# A nanobody on the helical face of a DUF7147 protein

The starting design is a 123-residue nanobody that sits across a helix of its target, a bacterial DUF7147 domain-containing protein. All three CDR loops take part, helped by the neighbouring framework. Every structure and binding outcome here is a computed prediction, not a measurement.

Target sequence: MKQTFITLGEGLTDLFEFMTMIEYNHQRIDKIIYFHSPQAENKKSSVAIIMNPTTGNHFQAFYIMINAIKYPYPDSNKKFQMINDCAEKFDIPILGIDVQPPQAFHDLSLYYNYLISVLRLQKWIPELQ

Starting nanobody: EVQLVESGGGLVKPGGSLRLSCAASGRTSSINAMAWFRQAPGKEREFVSAIFRRGYTVYADSVKGRFTISRDNAKNSLYLQMNSLRAEDTAVYYCAALELSPVGGGTEPTYYWGQGTLVTVSS

Predicted structure:
């Protein structure tokens, strides 16, 4: 079994990179998942691209931008609008999940890697095989 | 390897127009998307517009309706038509290209950047 954790960069190019990943991989994308953190201090969402596995290669499950998008999503939220427009263009389903990372949990990338593994076990997203 | 060379910058009055070009050379068939970024003095570089392999385009809100991105695949060139220019559009404009490659069951991004072309909007 091969799983590579791929975190997309934070900063100026994160949206450009994320949307390029959507267009490049669009036929192999299972869904896009928004992880909403409704805590007042952390009014941000992380967003992941979940891939279908390929035959003959154990394709990695996701690309993620951590805390990249303000939550909630008013019409002026350009990252949210651009990602959703791109997903709709390619008929990619969008799923929203409310999450509460522990306040003492410092490494959010480990938290989301664990959460994705749980979602695979629960059959919400494709198993690695 | 991909090289990007911008041209077409200059001095222009408010309300004027300017067309930027970015010539791509090298392994250009591997490019998945191209974009324009800009950096004003004392500010961080910011996204302007992108065009993707299949022709989908996106624009920053500050330039939507005034700027048009286009690509000529035969000439391996990216363009930015800038209309109704304002003083706040003054910046160094950078061409960027993004290559995605399969690596170890994932996809790895590689960025290519031009050296920039200066646009000054002033009376």
């Amino acid at each position: 079994m091969k799983q590579t954790f791929i975190t997309l960069g934070e900063g100026l190019t994160d949206l450009f990179e994320f949307m390029t990943m959507i267009e490049y991989n669009h036929q192999r994308i299972d869904k896009i998942i928004y992880f909403h953190s409704p805590q007042a201090e952390n009014k941000k969402s992380s967003v992941a691209i979940i891939m279908n596995p390929t035959t003959g290669n154990h394709f990695q499950a996701f690309y993620i931008m951590i805390n990249a998008i303000k939550y909630p999503y008013p019409d002026s939220n350009k990252k949210f609008q651009m990602i959703n427009d791109c997903a709709e263009k390619f008929d990619i389903p969008i799923l929203g999940i409310d999450v509460q990372p522990p306040q003492a949990f410092h490494d959010l990338s480990l938290y989301y890697n664990y959460l994705i593994s749980v979602l695979r076990l629960q059959k919400w997203i494709p198993e690695l095989q | 390897e991909v090289q990007l060379v911008e041209s077409g910058g200059g001095l222009v009055k408010p309300g004027g127009s300017l067309r930027l070009s970015c010539a791509a050379s090298g392994r250009t068939s591997s490019i998945n998307a191209m974009a324009w970024f800009r950096q004003a003095p004392g500010k961080e570089r910011e996204f302007v517009s992108a065009i993707f392999r299949r022709g989908y385009t996106v624009y920053a809100d500050s330039v939507k309706g005034r700027f048009t991105i286009s690509r000529d695949n035969a000439k391996n060139s990216l363009y930015l038509q800038m209309n109704s220019l304002r003083a706040e559009d003054t910046a160094v404009y950078y061409c960027a290209a993004l290559e995605l490659s399969p690596v170890g069951g994932g996809t790895e991004p590689t960025y290519y950047w031009g050296q920039g072309t200066l646009v000054t909007v002033s009376s």

Numbering runs sequentially along each chain and follows no antibody scheme. The target helix presents F16, E17, T20, M21, E23 and Y24. CDR1 lies over it, CDR2 reaches across to target C86 and K89, and CDR3 extends toward a strand bearing target Y63. Each step makes substitutions in the working design, meaning the best nanobody so far.

## The loops around the central helix

Binder N32 rests on target Y24, R54 on target E23 and F90, and Y56 on target M19, C86 and K89, while G105 shares a backbone hydrogen bond with target Q60. Do N32Y, R54L, Y56D and G105S together reduce affinity?

Yes, predicted affinity falls sharply, and the variant cannot be placed reliably. An aspartate may be a poor replacement for a ring that covers methionine and cysteine, but any of the four substitutions could be responsible.

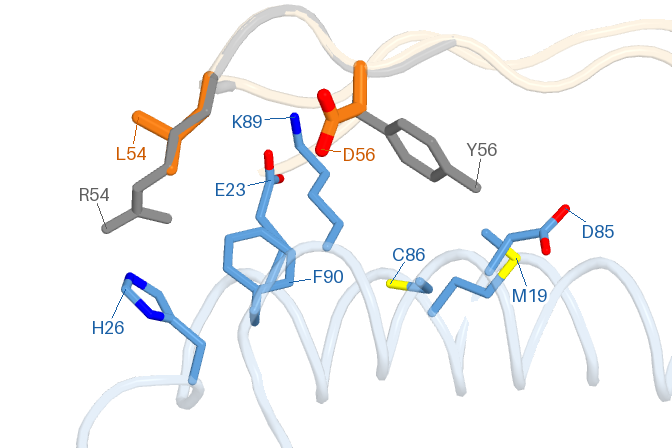
Y56D and R54L on the earlier pose near target M19, E23, C86 and K89, with old side chains gray, new ones orange and target residues blue. Each close-up shows one of several predicted models, with close polar atoms joined by dashes; the text goes by what most predictions agree on, which may be fewer bonds.

Binder N32 touches target Y24, A33 lies against target F16 and T20, and T107 and Y111 hydrogen-bond to target Y63 and E17, respectively. Would skipping the combination of N32A, A33I, T107L and Y111F mean missing a better binder?

No, modelled binding declines steeply, leaving no trustworthy pose. Removing the hydroxyls at 107 and 111 rules out their side-chain hydrogen bonds, and isoleucine may crowd the helix.

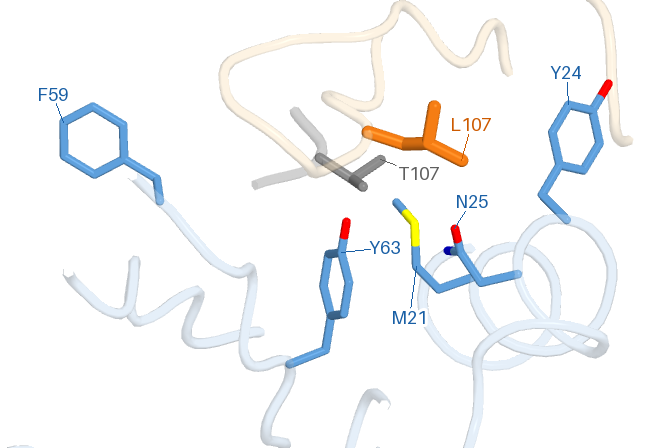
T107L beside target M21, Y24, N25 and Y63.

Binder A33 sits on the helix and G105 bonds to target Q60, whereas G106 only grazes target F59, Q60 and Y63, and G55 has no steady partner. Should we expect improvement from A33M, G55T, G105I and G106E?

No, expect a large decline. The binding geometry is unresolved, but glycine allows tight turns and close approaches, so replacing three of them could distort the loops.

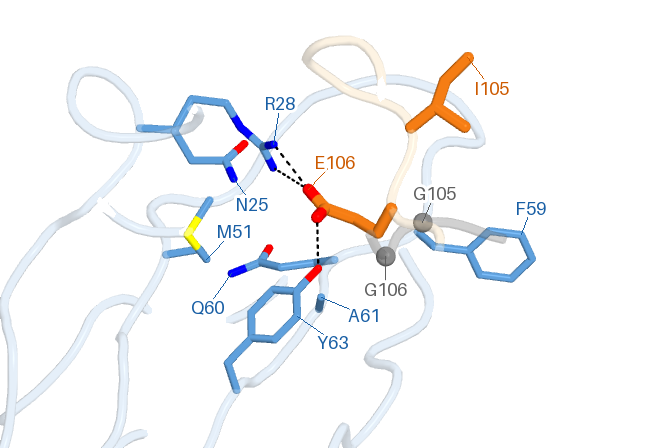
G106E and G105I near target R28, F59, Q60 and Y63.

Binder P109 nestles against target E17 and M21. Where does P109Y stand relative to the working design?

It falls behind in predicted binding, so the starting sequence stays. With no dependable pose, one can only infer that tyrosine fits this spot less well than the compact proline, which also restrains the CDR3 backbone.

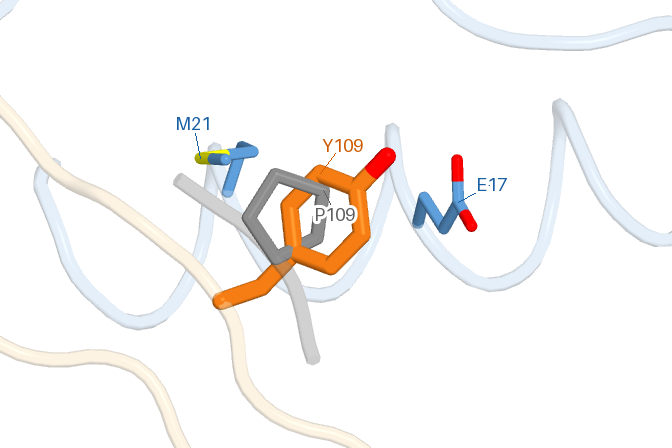
P109Y beside target E17 and M21.

Binder M34, in CDR1, makes only glancing contact with target F16. Is binding diminished by M34W?

No, it is predicted to be enhanced, and M34W joins the working design. Tryptophan also just brushes target F16, so direct contact does not explain the gain. This position usually points into a nanobody's core, and the effect may be indirect.

Contacts elsewhere differ in the new model. Binder G105 hydrogen-bonds through its backbone to target R28, T107 adds a bond to target N25, and V58 rests on target M82.

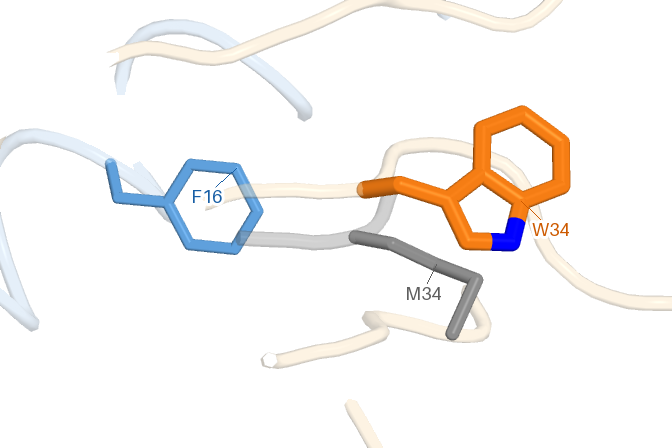
M34W near target F16.

## CDR3 and the CDR2 flank

Binder Y56 now leans on target C86 and K89. L98 covers target F16, E17 and T20, L100 covers target T20, M21 and Y24, and S101 skims that same Y24. What do Y56R, L98F, L100F and S101R do to binding?

They impair it severely in the prediction, and no clear docking emerges. The two leucines lie along the middle of the helix, where rigid rings may fit badly despite being hydrophobic. The added positive charges could also contribute.

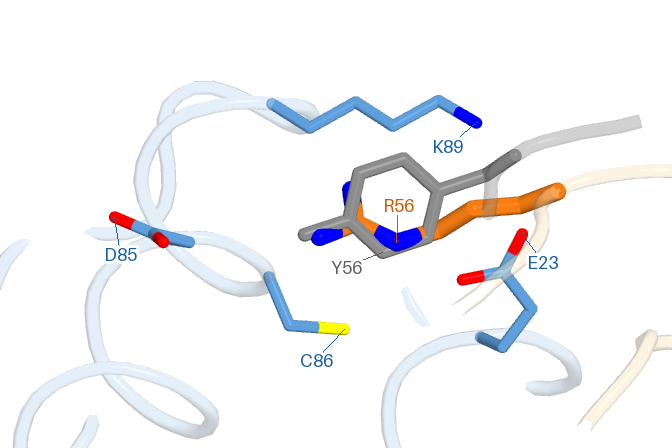
Y56R near target E23, D85, C86 and K89.

Binder Y56 and L98 pack as just described, T107 bonds to target N25 and Y63, and P109 meets target E17 and M21. Do Y56V, L98Y, T107S and P109T lower affinity?

Yes, computed affinity drops greatly, and the pose is uncertain. Serine keeps the hydroxyl at 107 but lacks threonine's methyl group. A looser backbone at 109 or extra bulk at 98 is just as plausible a cause.

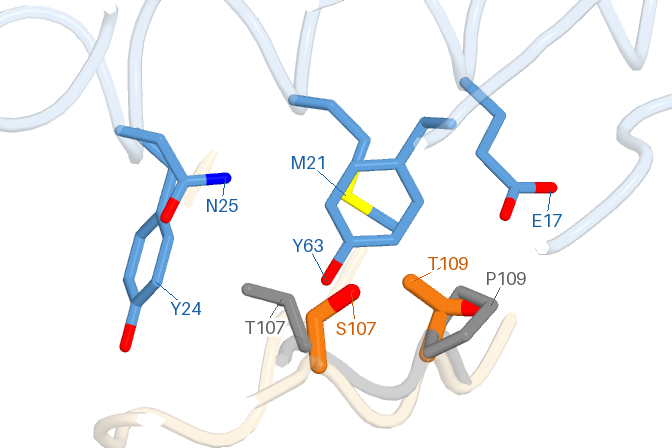
T107S and P109T on the earlier pose, near target E17, M21, N25 and Y63.

Suppose binder P109, lying against target E17 and M21, is the only residue changed. Would passing over P109N mean losing a better binder?

No, its predicted binding is far weaker. Asparagine forms a hydrogen bond to target E17, but the packing on target M21 disappears, as do the bonds from binder G105 to target R28 and from binder T107 to target N25. Together with P109Y, this suggests that proline shapes the loop for contacts several residues away, which a local hydrogen bond cannot replace.

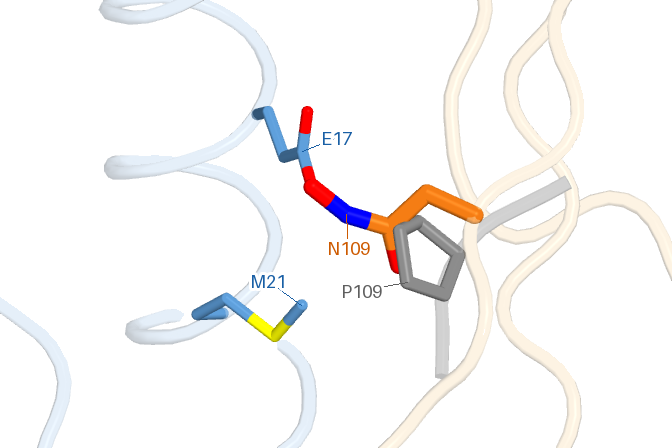
P109N beside target E17 and M21.

Binder R54 hydrogen-bonds through its backbone to target E23, Y56 contacts target C86 and K89, and S101 and G104 lightly touch target Y24 and F59, respectively. If we introduce R54P, Y56H, S101A and G104A, should the binder improve?

No, a steep decline is expected, with no convincing placement on the target. Proline has no backbone NH to donate to a glutamate, which offers one possible explanation.

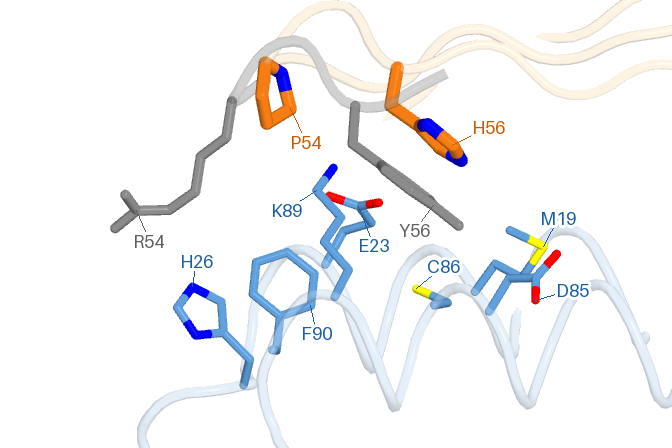
Y56H and R54P near target E23, C86, K89 and F90.

## Along the helix from target F16 to E23

The methyl group of binder A33 lies against target F16 and T20. How does A33W compare with the working design?

It ranks far behind in modelled binding and yields no reliable pose. Since this substitution comes alone, the loss belongs to position 33. There is probably too little room for a large side chain, which would also fit the earlier variants containing A33I and A33M.

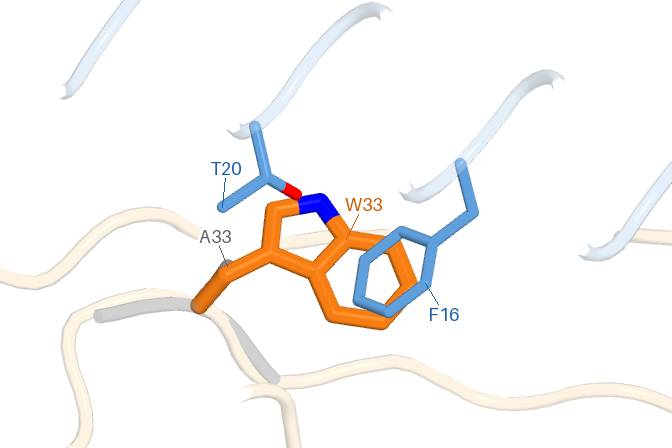
A33W on the earlier pose, beside target F16 and T20.

Binder L98 and L100 span the helix from target F16 to Y24, Y56 meets target C86 and K89, and R53 scarcely reaches target E23. Is binding diminished with R53K, Y56N, L98D and L100E?

Yes, it is predicted to be greatly diminished. The new contacts cannot be established, but carboxylates would likely be costly to bury on this largely nonpolar patch, especially next to the negatively charged target E17.

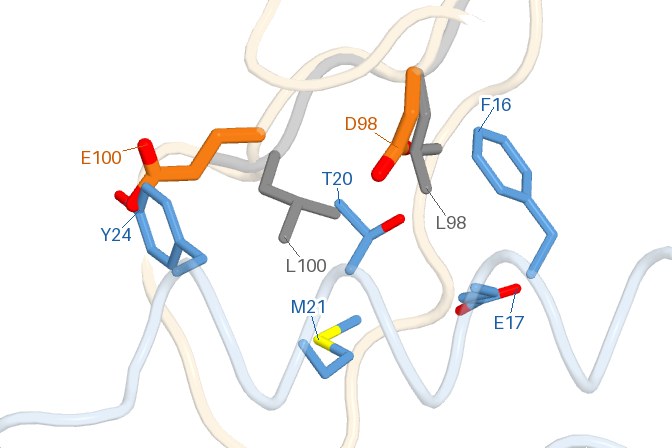
L98D and L100E on the earlier pose, over target F16, E17, T20, M21 and Y24.

Binder A33 faces target F16 and T20, R53 grazes target E23 while R54 bonds to it, and P102 brushes target Y24. What is the effect of A33R, R53I, R54E and P102S?

Computed binding suffers badly, and the complex is poorly defined. Arginine may overfill the space at 33, while glutamate at 54 could repel target E23. The two effects cannot be separated here.

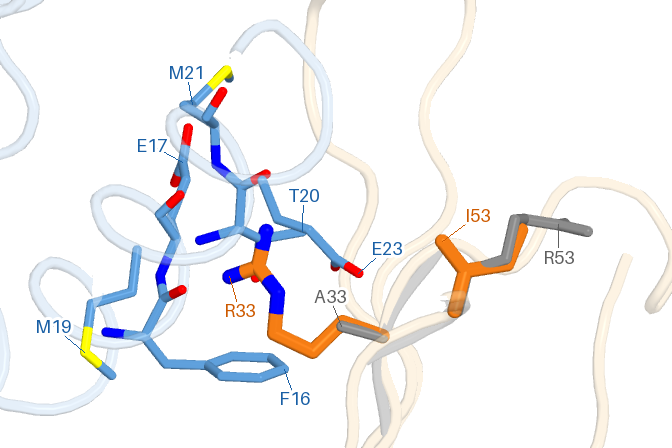
A33R and R53I on the earlier pose, near target F16, T20 and E23.

Binder W34 skims target F16, R54 bonds to target E23, Y56 rests on target C86 and K89, and V58 touches target M82. Do W34M, R54S, Y56I and V58M reduce affinity?

No, they raise predicted affinity, and this variant becomes the working design. Binder S54 hydrogen-bonds to target E23 and touches K89, while I56 keeps the contacts with target C86 and K89. M58 reaches target L12, L15 and F16 as well as M82. Position 34 returns to methionine and still makes little contact.

The long, flexible side chain at 58 plausibly fills a hydrophobic patch that valine is too short to cover. The gain, however, belongs to the four substitutions as a group.

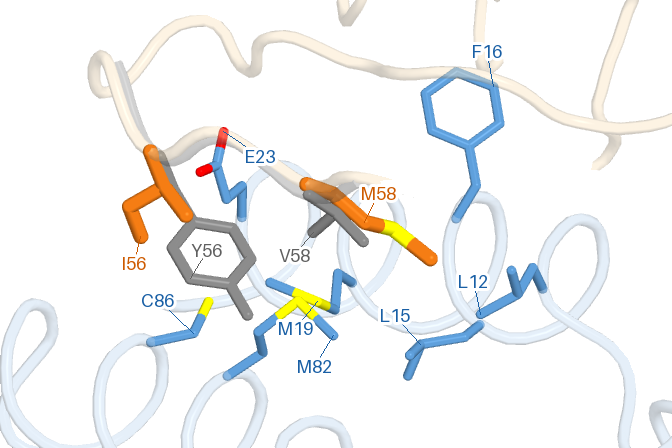
V58M and Y56I near target L12, L15, F16, M82 and C86, with the old binder laid onto the new pose.

## The base and glycine turn of CDR3

Binder L98 still lies against target F16, E17 and T20. Would leaving out L98Y mean overlooking a better binder?

No, predicted binding falls a long way, and the variant has no credible pose. This substitution alone is enough for a large loss, probably because the longer, rigid tyrosine cannot fit a space that suits leucine.

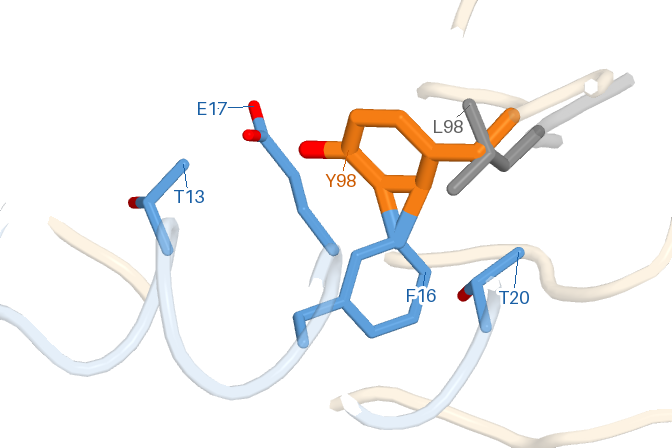
L98Y beside target T13, F16, E17 and T20.

The backbones of binder R53 and G105 bond to target E23 and R28, respectively, L98 sits on the helix, and G104 grazes target N57 and F59. Should R53Y, L98Q, G104N and G105R improve the working design?

No, expect much weaker binding, with the geometry left in doubt. Glutamine would put a polar amide against target F16, and arginine at 105 might strain the turn or repel target R28.

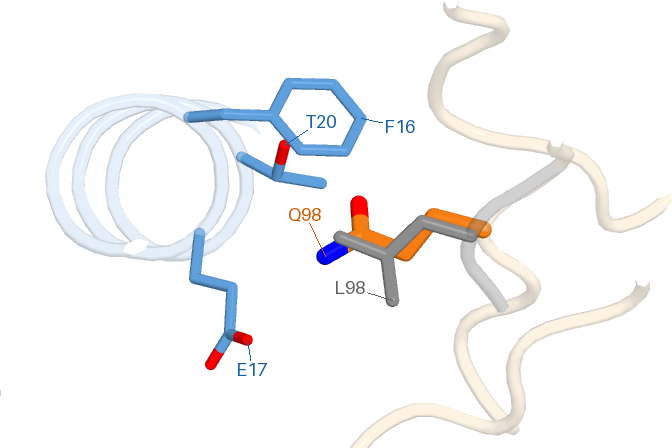
L98Q on the earlier pose, near target F16, E17 and T20.

Binder L98 presses on target F16, which M34 only brushes. G104 lightly touches target N57 and F59, and G106 does the same with target A61 and Y63. Where does a variant with M34R, L98S, G104L and G106I stand?

It lies far behind the working design in predicted binding, and its placement is unclear. Possible causes include lost packing at 98, a buried charge at 34 and bulky side chains in the glycine turn.

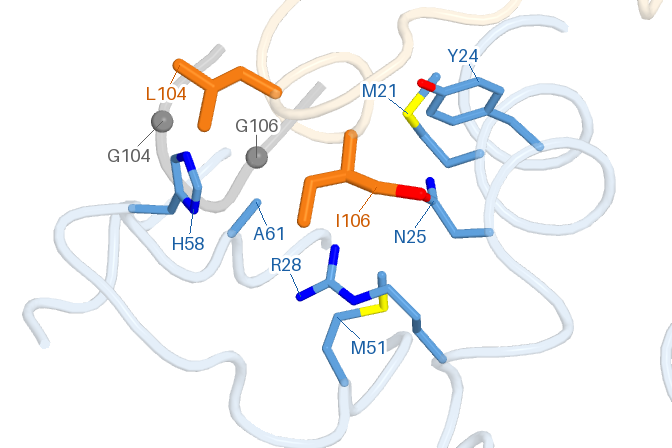
G106I and G104L near target Y24, N25, R28 and A61.

## The interface as a whole

The best design overall is the one produced by W34M, R54S, Y56I and V58M. Because position 34 reverts, it differs from the start only by R54S, Y56I and V58M, all in CDR2. Its predicted binding is far better than that of the start, and its interface is modelled with moderate confidence.

Final nanobody: EVQLVESGGGLVKPGGSLRLSCAASGRTSSINAMAWFRQAPGKEREFVSAIFRSGITMYADSVKGRFTISRDNAKNSLYLQMNSLRAEDTAVYYCAALELSPVGGGTEPTYYWGQGTLVTVSS

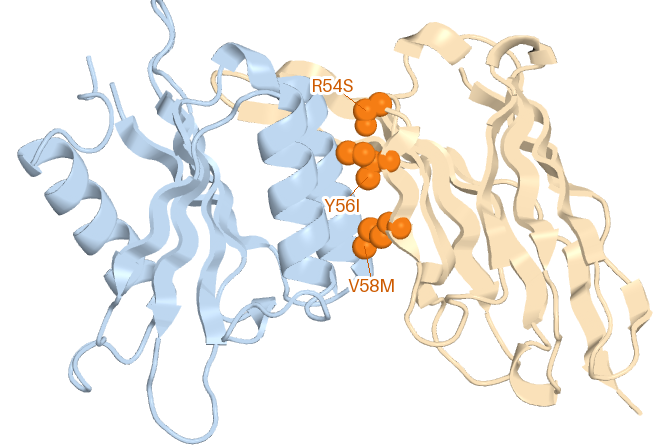
The final complex, with the target pale blue, the binder pale orange and the side chains that differ from the start as orange spheres.

The predictions favor a close, mostly nonpolar fit around target F16 and T20. Small alanines at binder positions 33, 35 and 50 sit alongside the aromatic F52, with L98 and L100 along the helix. The clearest evidence, from substitutions made alone, supports keeping A33, L98 and the loop-shaping P109.

In CDR2, they favor a combination of a small hydrogen-bonding residue at 54 for target E23, a branched hydrophobic one at 56 for target C86 and K89, and a long nonpolar one at 58 for target L12, L15, F16 and M82. In CDR3, the best model keeps the backbone of G105 bonded to target R28, T107 to target N25 and Y63, and Y111 to target E17, although these positions are only ever changed in groups.

The predictions argue against bulk at 33, tyrosine at 98 and trading the proline at 109 for a hydrogen bond. Less directly, they also disfavor polar or charged replacements for the two leucines and large side chains in the glycine turn at 104 to 106.